# Side-chain changes in a nanobody against an IS66 family transposase

The target is an IS66 family transposase from Acidiferrobacter sp.

Target sequence: CPPPSRCAMACRATPPAFDTVTSSCLAHARRKYVELTETFPEEVRFVLETLREVYITDARAHQEGLTPELRLLRHQAESAPRMAILEQWMRTQFEERRIEPNSTLGAAIRYMQKRWPELTLFLRVPGAPLDNNAKGF

Starting nanobody, numbered sequentially along the chain: QVQLQESGGGLVQPGGSLRLSCAASGTISRFSVLGWYRQAPGKERELVASILDVRNTVYAESVEGRFTISRDNVKNTLYLQMNSLKPEDTAMYYCRDFNSGSWGQGTQVTVSS

Co-folded model of the target and the binder:
Amino acid sequence: CPPPSRCAMACRATPPAFDTVTSSCLAHARRKYVELTETFPEEVRFVLETLREVYITDARAHQEGLTPELRLLRHQAESAPRMAILEQWMRTQFEERRIEPNSTLGAAIRYMQKRWPELTLFLRVPGAPLDNNAKGF
Amino acid sequence: QVQLQESGGGLVQPGGSLRLSCAASGTISRFSVLGWYRQAPGKERELVASILDVRNTVYAESVEGRFTISRDNVKNTLYLQMNSLKPEDTAMYYCRDFNSGSWGQGTQVTVSS
Repeated sequence: CPPPSRCAMACRATPPAFDTVTSSCLAHARRKYVELTETFPEEVRFVLETLREVYITDARAHQEGLTPELRLLRHQAESAPRMAILEQWMRTQFEERRIEPNSTLGAAIRYMQKRWPELTLFLRVPGAPLDNNAKGF
Repeated sequence: QVQLQESGGGLVQPGGSLRLSCAASGTISRFSVLGWYRQAPGKERELVASILDVRNTVYAESVEGRFTISRDNVKNTLYLQMNSLKPEDTAMYYCRDFNSGSWGQGTQVTVSS
């Protein structure tokens, strides 16, 4: 894939739009936060560590050979509580005026909020991948 | 590996209060989510509350308004203040450090008339 500025565009070499858009958004969201590490280190650390643990859970579920249905249950037990706190944390940043909405961190948070149903599909649909992937469904 | 130890459970009448504590054997990251789960006989373990910090907490619907989760990062201790207790709250309560994946041994809470 060419390296464009948008998650879905980056990985649309051939596959159907639905899976590509949904899966690739989490990787793109993660990358936005990596770029902010020096400016917002505590916020970025929290977000990236949250997402890292979700990826670790997914990798272990695959390594253990769990079926798509069992991987869903594993994520619901381990990842869903993390994502619920992250969702609330994002709202708190704006509601309590901890960040400016038009800052680079504000933009990254708004990106995740707008795509939250797609980014959290893996908590509702058996076999839904965390990242794009044309190959991972 | 962090070891967790719950305490503060016991027998209490409906409407009463208890405060559960969970002490960690080492440093818990201030960026880790901590949580309380409970398991009633014959039921699966369920999340009761989770916390990142005082402004970022999530509660199960059945306990909202009655329970308060808090943490002390200096003492590496997680708390659950349980007020207006009901018989339905009877369960084994477990704490968890989401960063390490560690669970405590559990503390029994029994609410009986």

All structures and outcomes here are computed predictions, untested by experiment.

1. The Asn56→Leu + Phe98→Ile variant is dropped, as it is predicted to bind worse than the starting design, our first baseline. In CDR2, the binder's Asn56 hydrogen-bonds to the target's Thr92 and Trp89 backbone, while Phe98 in CDR3 rests on target Pro81 and Arg82. Leucine cannot make those bonds and isoleucine offers less surface, but the variant has no reliable pose, and either change could be responsible.

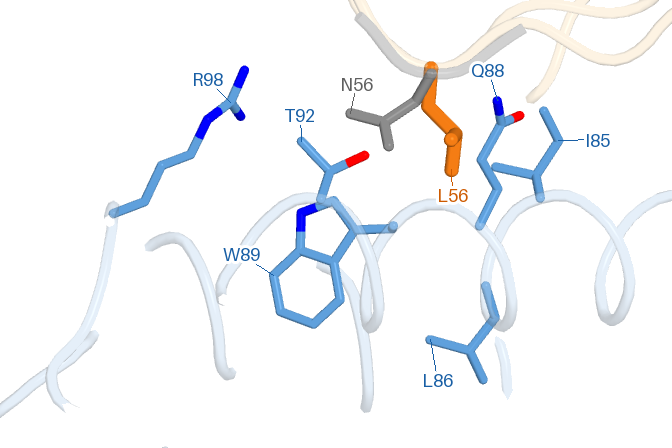
Asn56→Leu overlaid on the baseline pose near target Trp89 and Thr92, with the old side chain gray, the new one orange and target residues blue. Dashes in these pictures mark polar contacts in a single prediction; a bond that most other predictions lack is treated as absent in the text.

2. Predicted binding strength for Leu52→Phe + Thr57→Gln is lower than for the baseline. The binder's Leu52 sits against target Phe46 and Ile85, and its Thr57 bonds through the backbone to target Gln88. The variant cannot be placed confidently. A phenyl ring may crowd that hydrophobic patch, though its effect cannot be separated from the glutamine's.

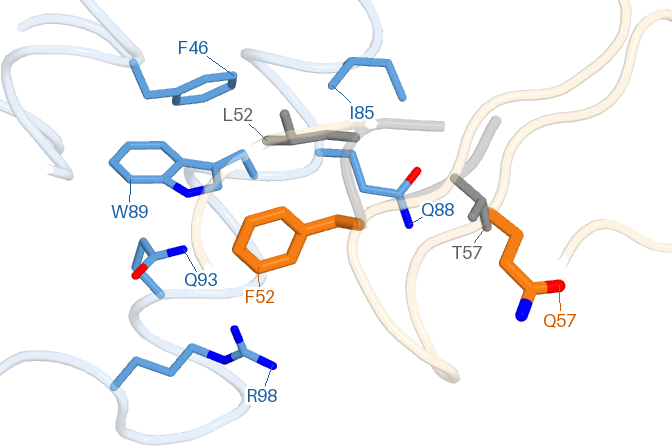
Leu52→Phe + Thr57→Gln with target Phe46, Ile85, Gln88 and Trp89.

3. With Arg55→His + Phe98→Met, modelled recognition of the target improves, giving a new baseline. The binder's Arg55 forms a salt bridge with target Glu96 but also approaches the like charge of target Arg98. Histidine, mostly neutral, still touches that glutamate and plausibly eases the repulsion. In CDR3, Met98 keeps the packing and backbone bond to target Arg82, and neighbouring Asn99 gains a hydrogen bond to target Glu49. Either change may supply the benefit.

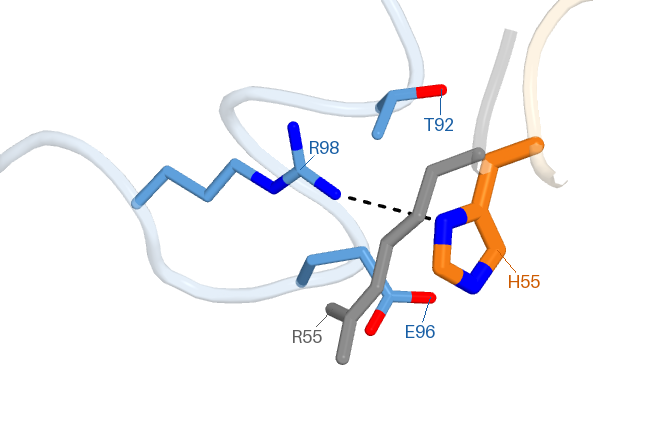
Arg55→His with target Thr92, Glu96 and Arg98.

4. The Thr57→Val variant is computed to bind about as strongly as the baseline, so threonine stays. The bond to target Gln88 survives because it uses the binder's backbone, suggesting that the hydroxyl is dispensable. Elsewhere, the binder's Phe31 loses contact with target Phe46 at no evident cost.

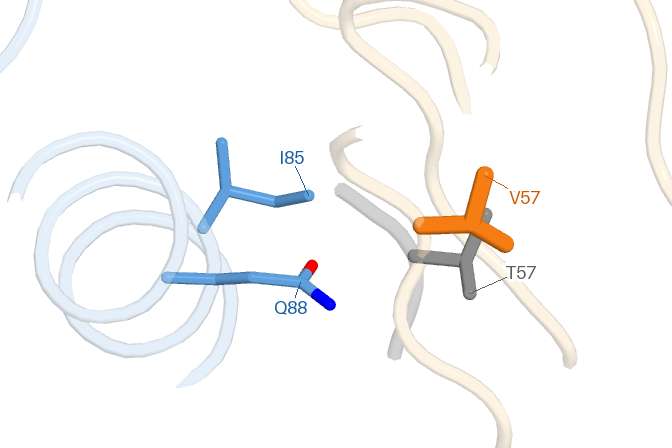
Thr57→Val with target Ile85 and Gln88.

5. When Arg30→His + Arg96→Tyr is introduced, predicted binding is greatly weakened. Both binder arginines form salt bridges, Arg30 in CDR1 with target Glu42 and Arg96 in CDR3 with target Glu78. Losing them probably outweighs any relief of repulsion between Arg96 and target Arg82, although there is no dependable pose to check.

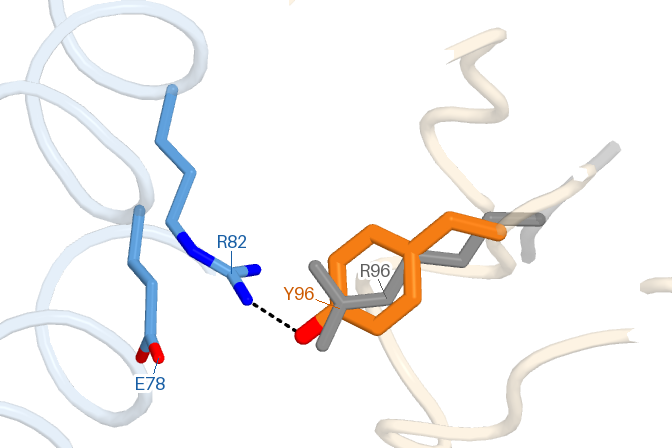
Arg96→Tyr with target Glu78 and Arg82.

6. For Asp53→Ser + Asn56→Gln, the computed binding outlook is strongly negative. The binder's Asp53 only grazes target Arg98, though its charge may help at a distance. Glutamine keeps the amide of Asn56 but extends it by a carbon, perhaps too far for the bonds to target Trp89 and Thr92. With the variant's placement uncertain, both explanations remain open.

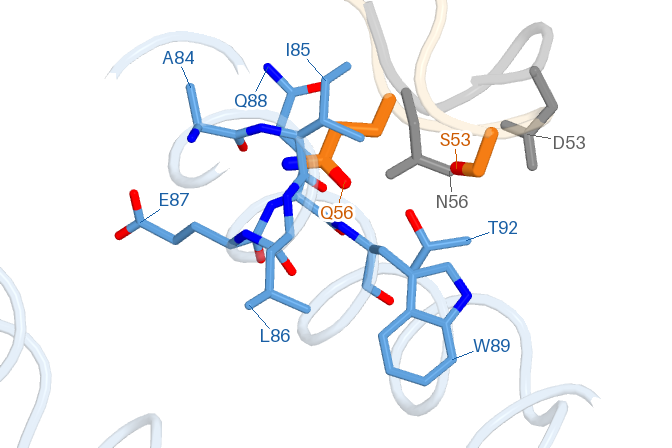
Asp53→Ser + Asn56→Gln overlaid on the baseline pose near target Gln88, Trp89 and Thr92.

7. The Leu52→Met variant is dropped, being expected to bind far worse. This CDR2 leucine nestles among target Phe46, Ile85 and Trp89, and replacing it alone leaves no convincing pose. Methionine is also hydrophobic, so the patch seems to need leucine's compact, branched shape, consistent with the earlier loss involving phenylalanine.

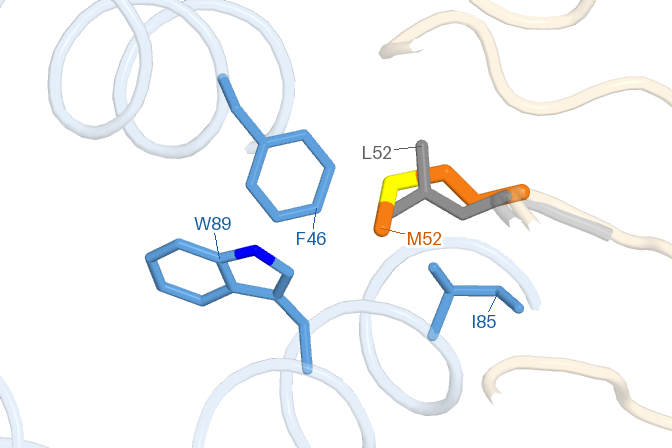
Leu52→Met with target Phe46, Ile85 and Trp89.

8. Modelled binding strength for Ser29→Asp + Ile51→Leu is far lower than for the baseline, and the pose is unresolved. The binder's Ser29 only brushes target Arg45, as its Ile51 does target Ile85. Such marginal contacts do not explain so large a loss.

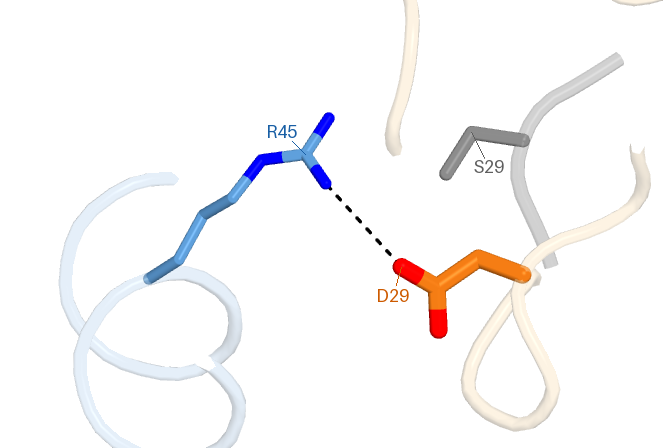
Ser29→Asp with target Arg45.

9. In the Ser50→Asn variant, predicted recognition improves, and it becomes the baseline. Serine at this CDR2 position hardly reaches target Ile85. The longer asparagine lies against it and hydrogen-bonds to the backbone of target Pro81. That added reach probably accounts for the gain, even though the binder's Phe31 slips off target Phe46.

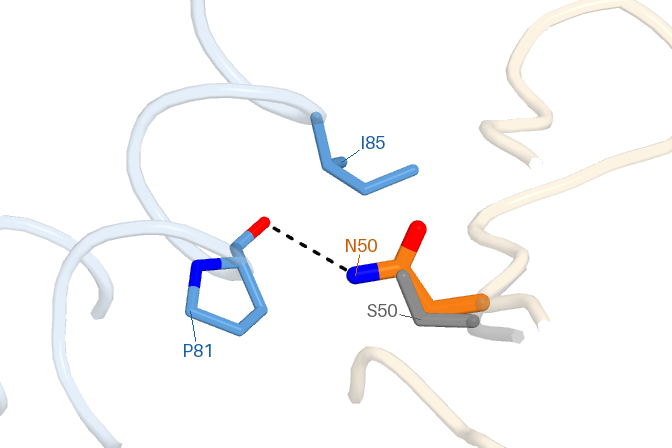
Ser50→Asn with target Pro81 and Ile85.

10. The Phe31→Met + Asn56→Tyr variant is computed to bind much less strongly than the baseline. Phe31 in CDR1 leans on target Glu42 and Arg45, while the binder's Asn56 fits against target Gln88, Trp89 and Thr92. Removing a flat ring at one site or forcing one in at the other could each hurt, and no trustworthy pose distinguishes them.

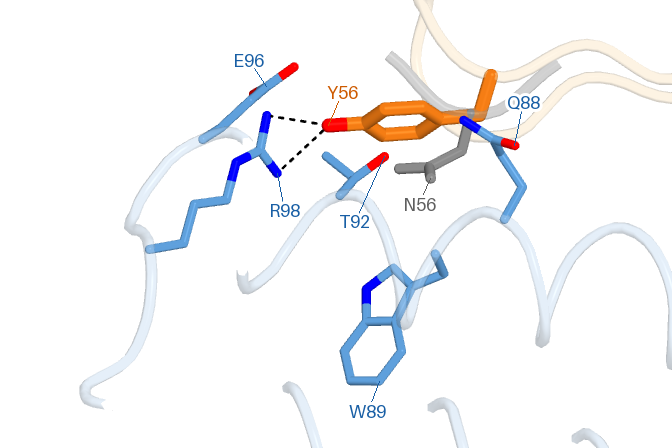
Asn56→Tyr with target Gln88, Trp89 and Thr92.

11. When Ser29→Gly enters the baseline, predicted binding is weakened. The faint contact with target Arg45 disappears, the binder's Phe31 trades target Arg45 for Phe46, and its Met98 leaves target Pro81. Glycine may loosen CDR1, which would make this serine more important to loop shape than to direct contact.

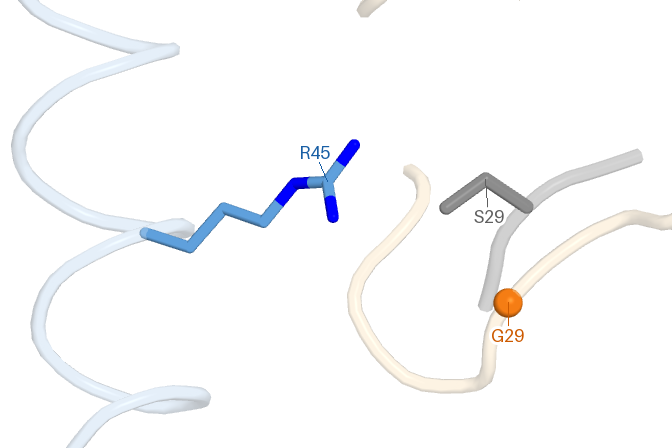
Ser29→Gly with target Arg45.

12. For His55→Asn + Met98→Ser, the modelled binding outlook is much poorer than the baseline's. The binder's His55 by now hydrogen-bonds to target Glu96 and Arg98, and its Met98 covers target Pro81 and Arg82. Both replacements are smaller and may fall short of these partners, but the variant settles into no clear pose.

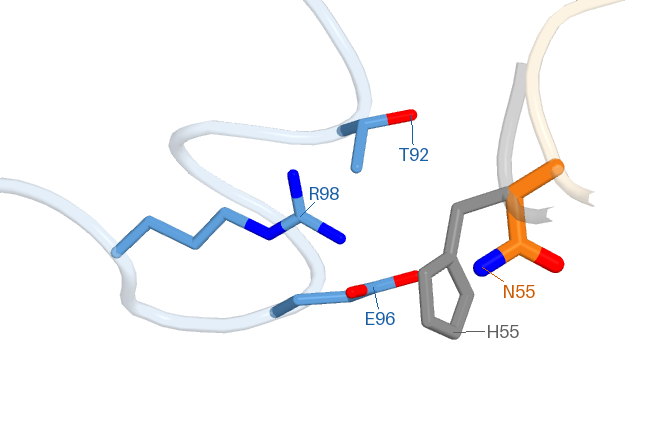
His55→Asn with target Thr92, Glu96 and Arg98.

13. The Asn56→Ala + Thr57→Tyr variant is a keeper, predicted to bind better, and becomes the baseline. Alanine gives up the bonds to target Trp89 and Thr92 and meets Ile85 instead, while tyrosine makes a backbone bond to target Gln88. The binder's Phe31 exchanges target Arg45 for Glu43, Phe46 and Trp89, although its Asn50 and His55 lose their bonds to target Pro81 and Glu96, respectively. The pair may let the nanobody reseat, with better packing repaying the lost hydrogen bonds.

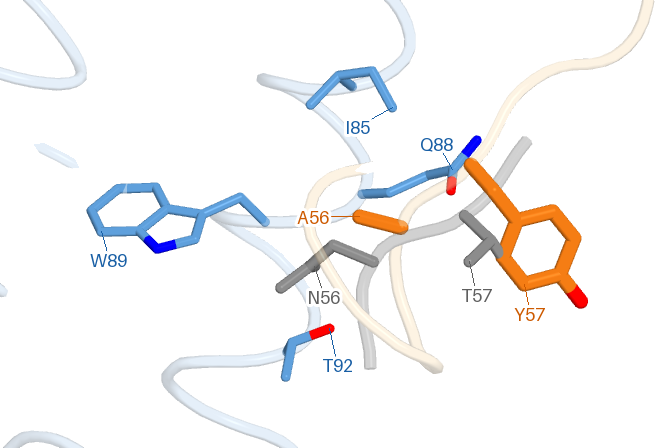
Asn56→Ala + Thr57→Tyr with target Ile85, Gln88, Trp89 and Thr92.

14. Computed binding strength for His55→Val + Ala56→Asn is far below the baseline's. Asparagine recovers its bonds to target Trp89 and Thr92 in place of alanine's contact with Ile85. Valine still touches target Thr92 but loses histidine's contact with Glu96. Either lost contact may matter, and restoring the hydrogen bonds evidently does not compensate.

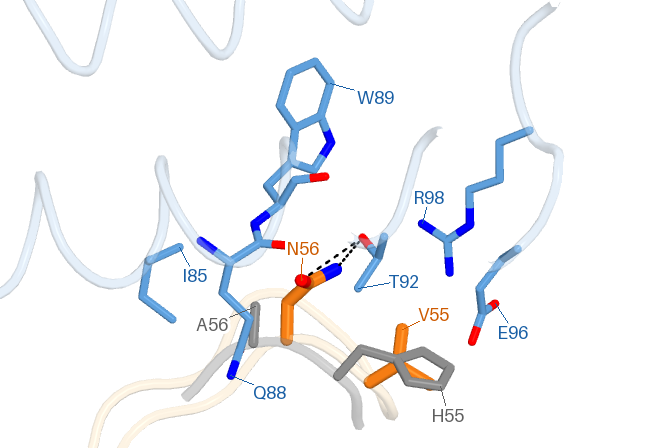
His55→Val + Ala56→Asn with target Ile85, Trp89, Thr92 and Glu96.

15. With Arg30→Tyr + Val33→Phe, predicted recognition is much poorer than in the baseline. Tyrosine cannot replace the salt bridge to target Glu42, and phenylalanine may be too bulky where the binder's Val33 meets target Ile85. No credible pose emerges, and neither CDR1 change can be blamed alone.

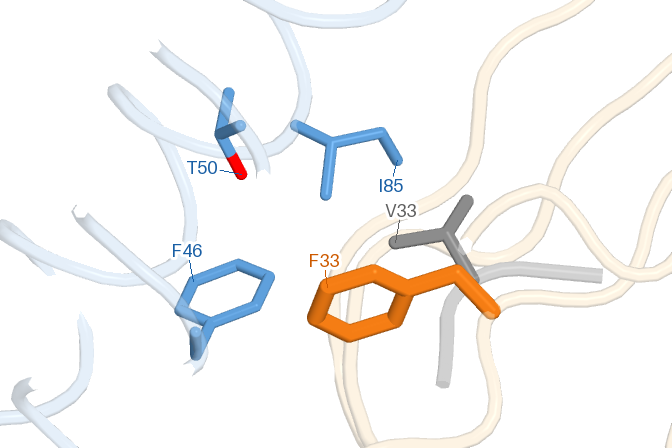
Val33→Phe overlaid on the baseline pose near target Phe46, Thr50 and Ile85.

16. The Val33→Ile + Gly101→Ala variant is expected to bind more strongly than the baseline and replaces it. Isoleucine keeps the contact with target Ile85, and its extra carbon brings target Phe46 within reach, plausibly filling a gap. Position 101 in CDR3 makes no lasting target contact before or after, while nearby Asn99 switches its hydrogen bond from target Glu49 to Arg82.

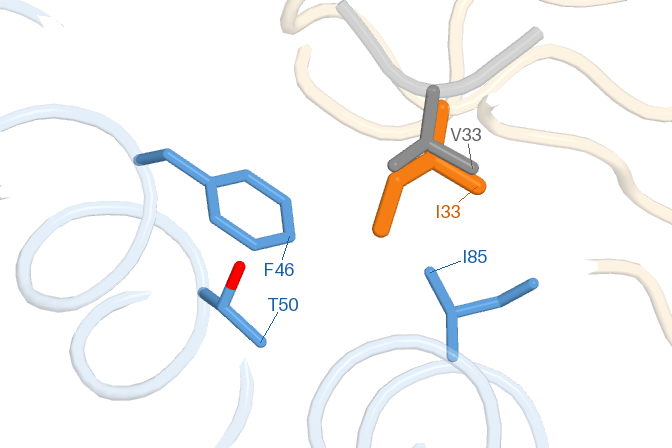
Val33→Ile with target Phe46, Thr50 and Ile85.

17. When Ile33→Val is introduced, predicted binding falls sharply. Valine only skims target Phe46 and Ile85, and the binder's Phe31 loses target Trp89. Its Arg96 no longer approaches target Arg82, but that does not offset the loss. Since the binder's Ala101 remains, this reversal points to isoleucine as the source of the preceding gain.

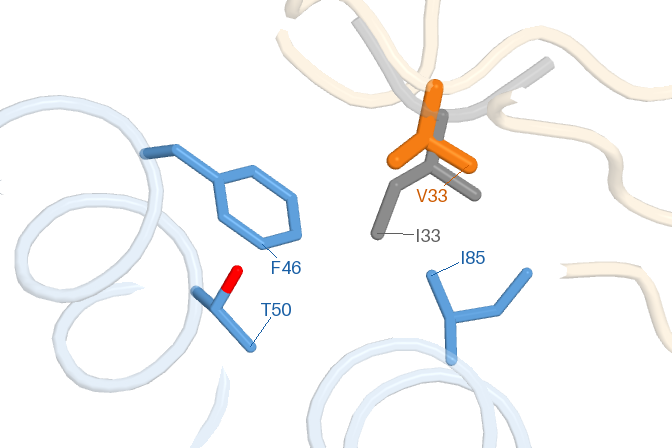
Ile33→Val with target Phe46, Thr50 and Ile85.

The best design is variant 16, which has a confidently modelled interface and is predicted to bind far better than the start. It carries Val33→Ile + Ser50→Asn + Arg55→His + Asn56→Ala + Thr57→Tyr + Phe98→Met + Gly101→Ala.

Final sequence: QVQLQESGGGLVQPGGSLRLSCAASGTISRFSILGWYRQAPGKERELVANILDVHAYVYAESVEGRFTISRDNVKNTLYLQMNSLKPEDTAMYYCRDMNSASWGQGTQVTVSS

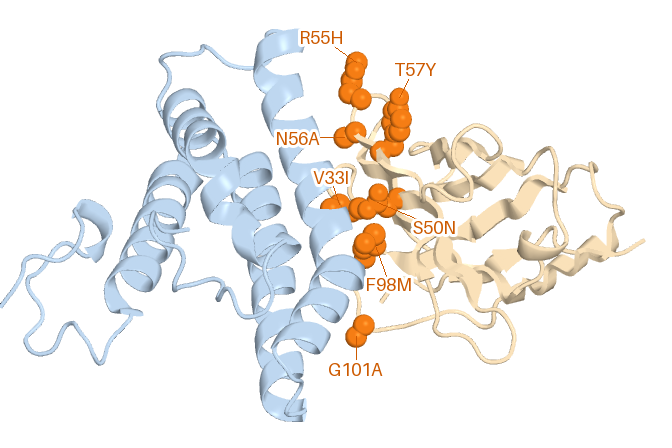
The final complex, with the target pale blue, the binder pale orange and side chains that differ from the start as orange spheres.

The predictions favor closely fitted hydrophobic side chains on the target's helical patch of Phe46, Ile85 and Trp89. The binder supplies an aromatic Phe31, branched Ile33, Leu52 and Val58, and a small Ala56, tested alongside Tyr57. Around this core, they favor a positive Arg30 opposite target Glu42, an Asn50 amide reaching the backbone of target Pro81, His55 beside target Glu96 and Met98 against target Arg82. Of these surrounding positions, only Asn50 is tested alone.

They disfavor methionine at binder position 52, shortening Ile33 and glycine at 29. Paired changes also caution against rings at 33 or 52, larger residues at 56 and removing the charge at 30. Overall, the modelled interface appears to reward a precise fit more than it rewards keeping every hydrogen bond.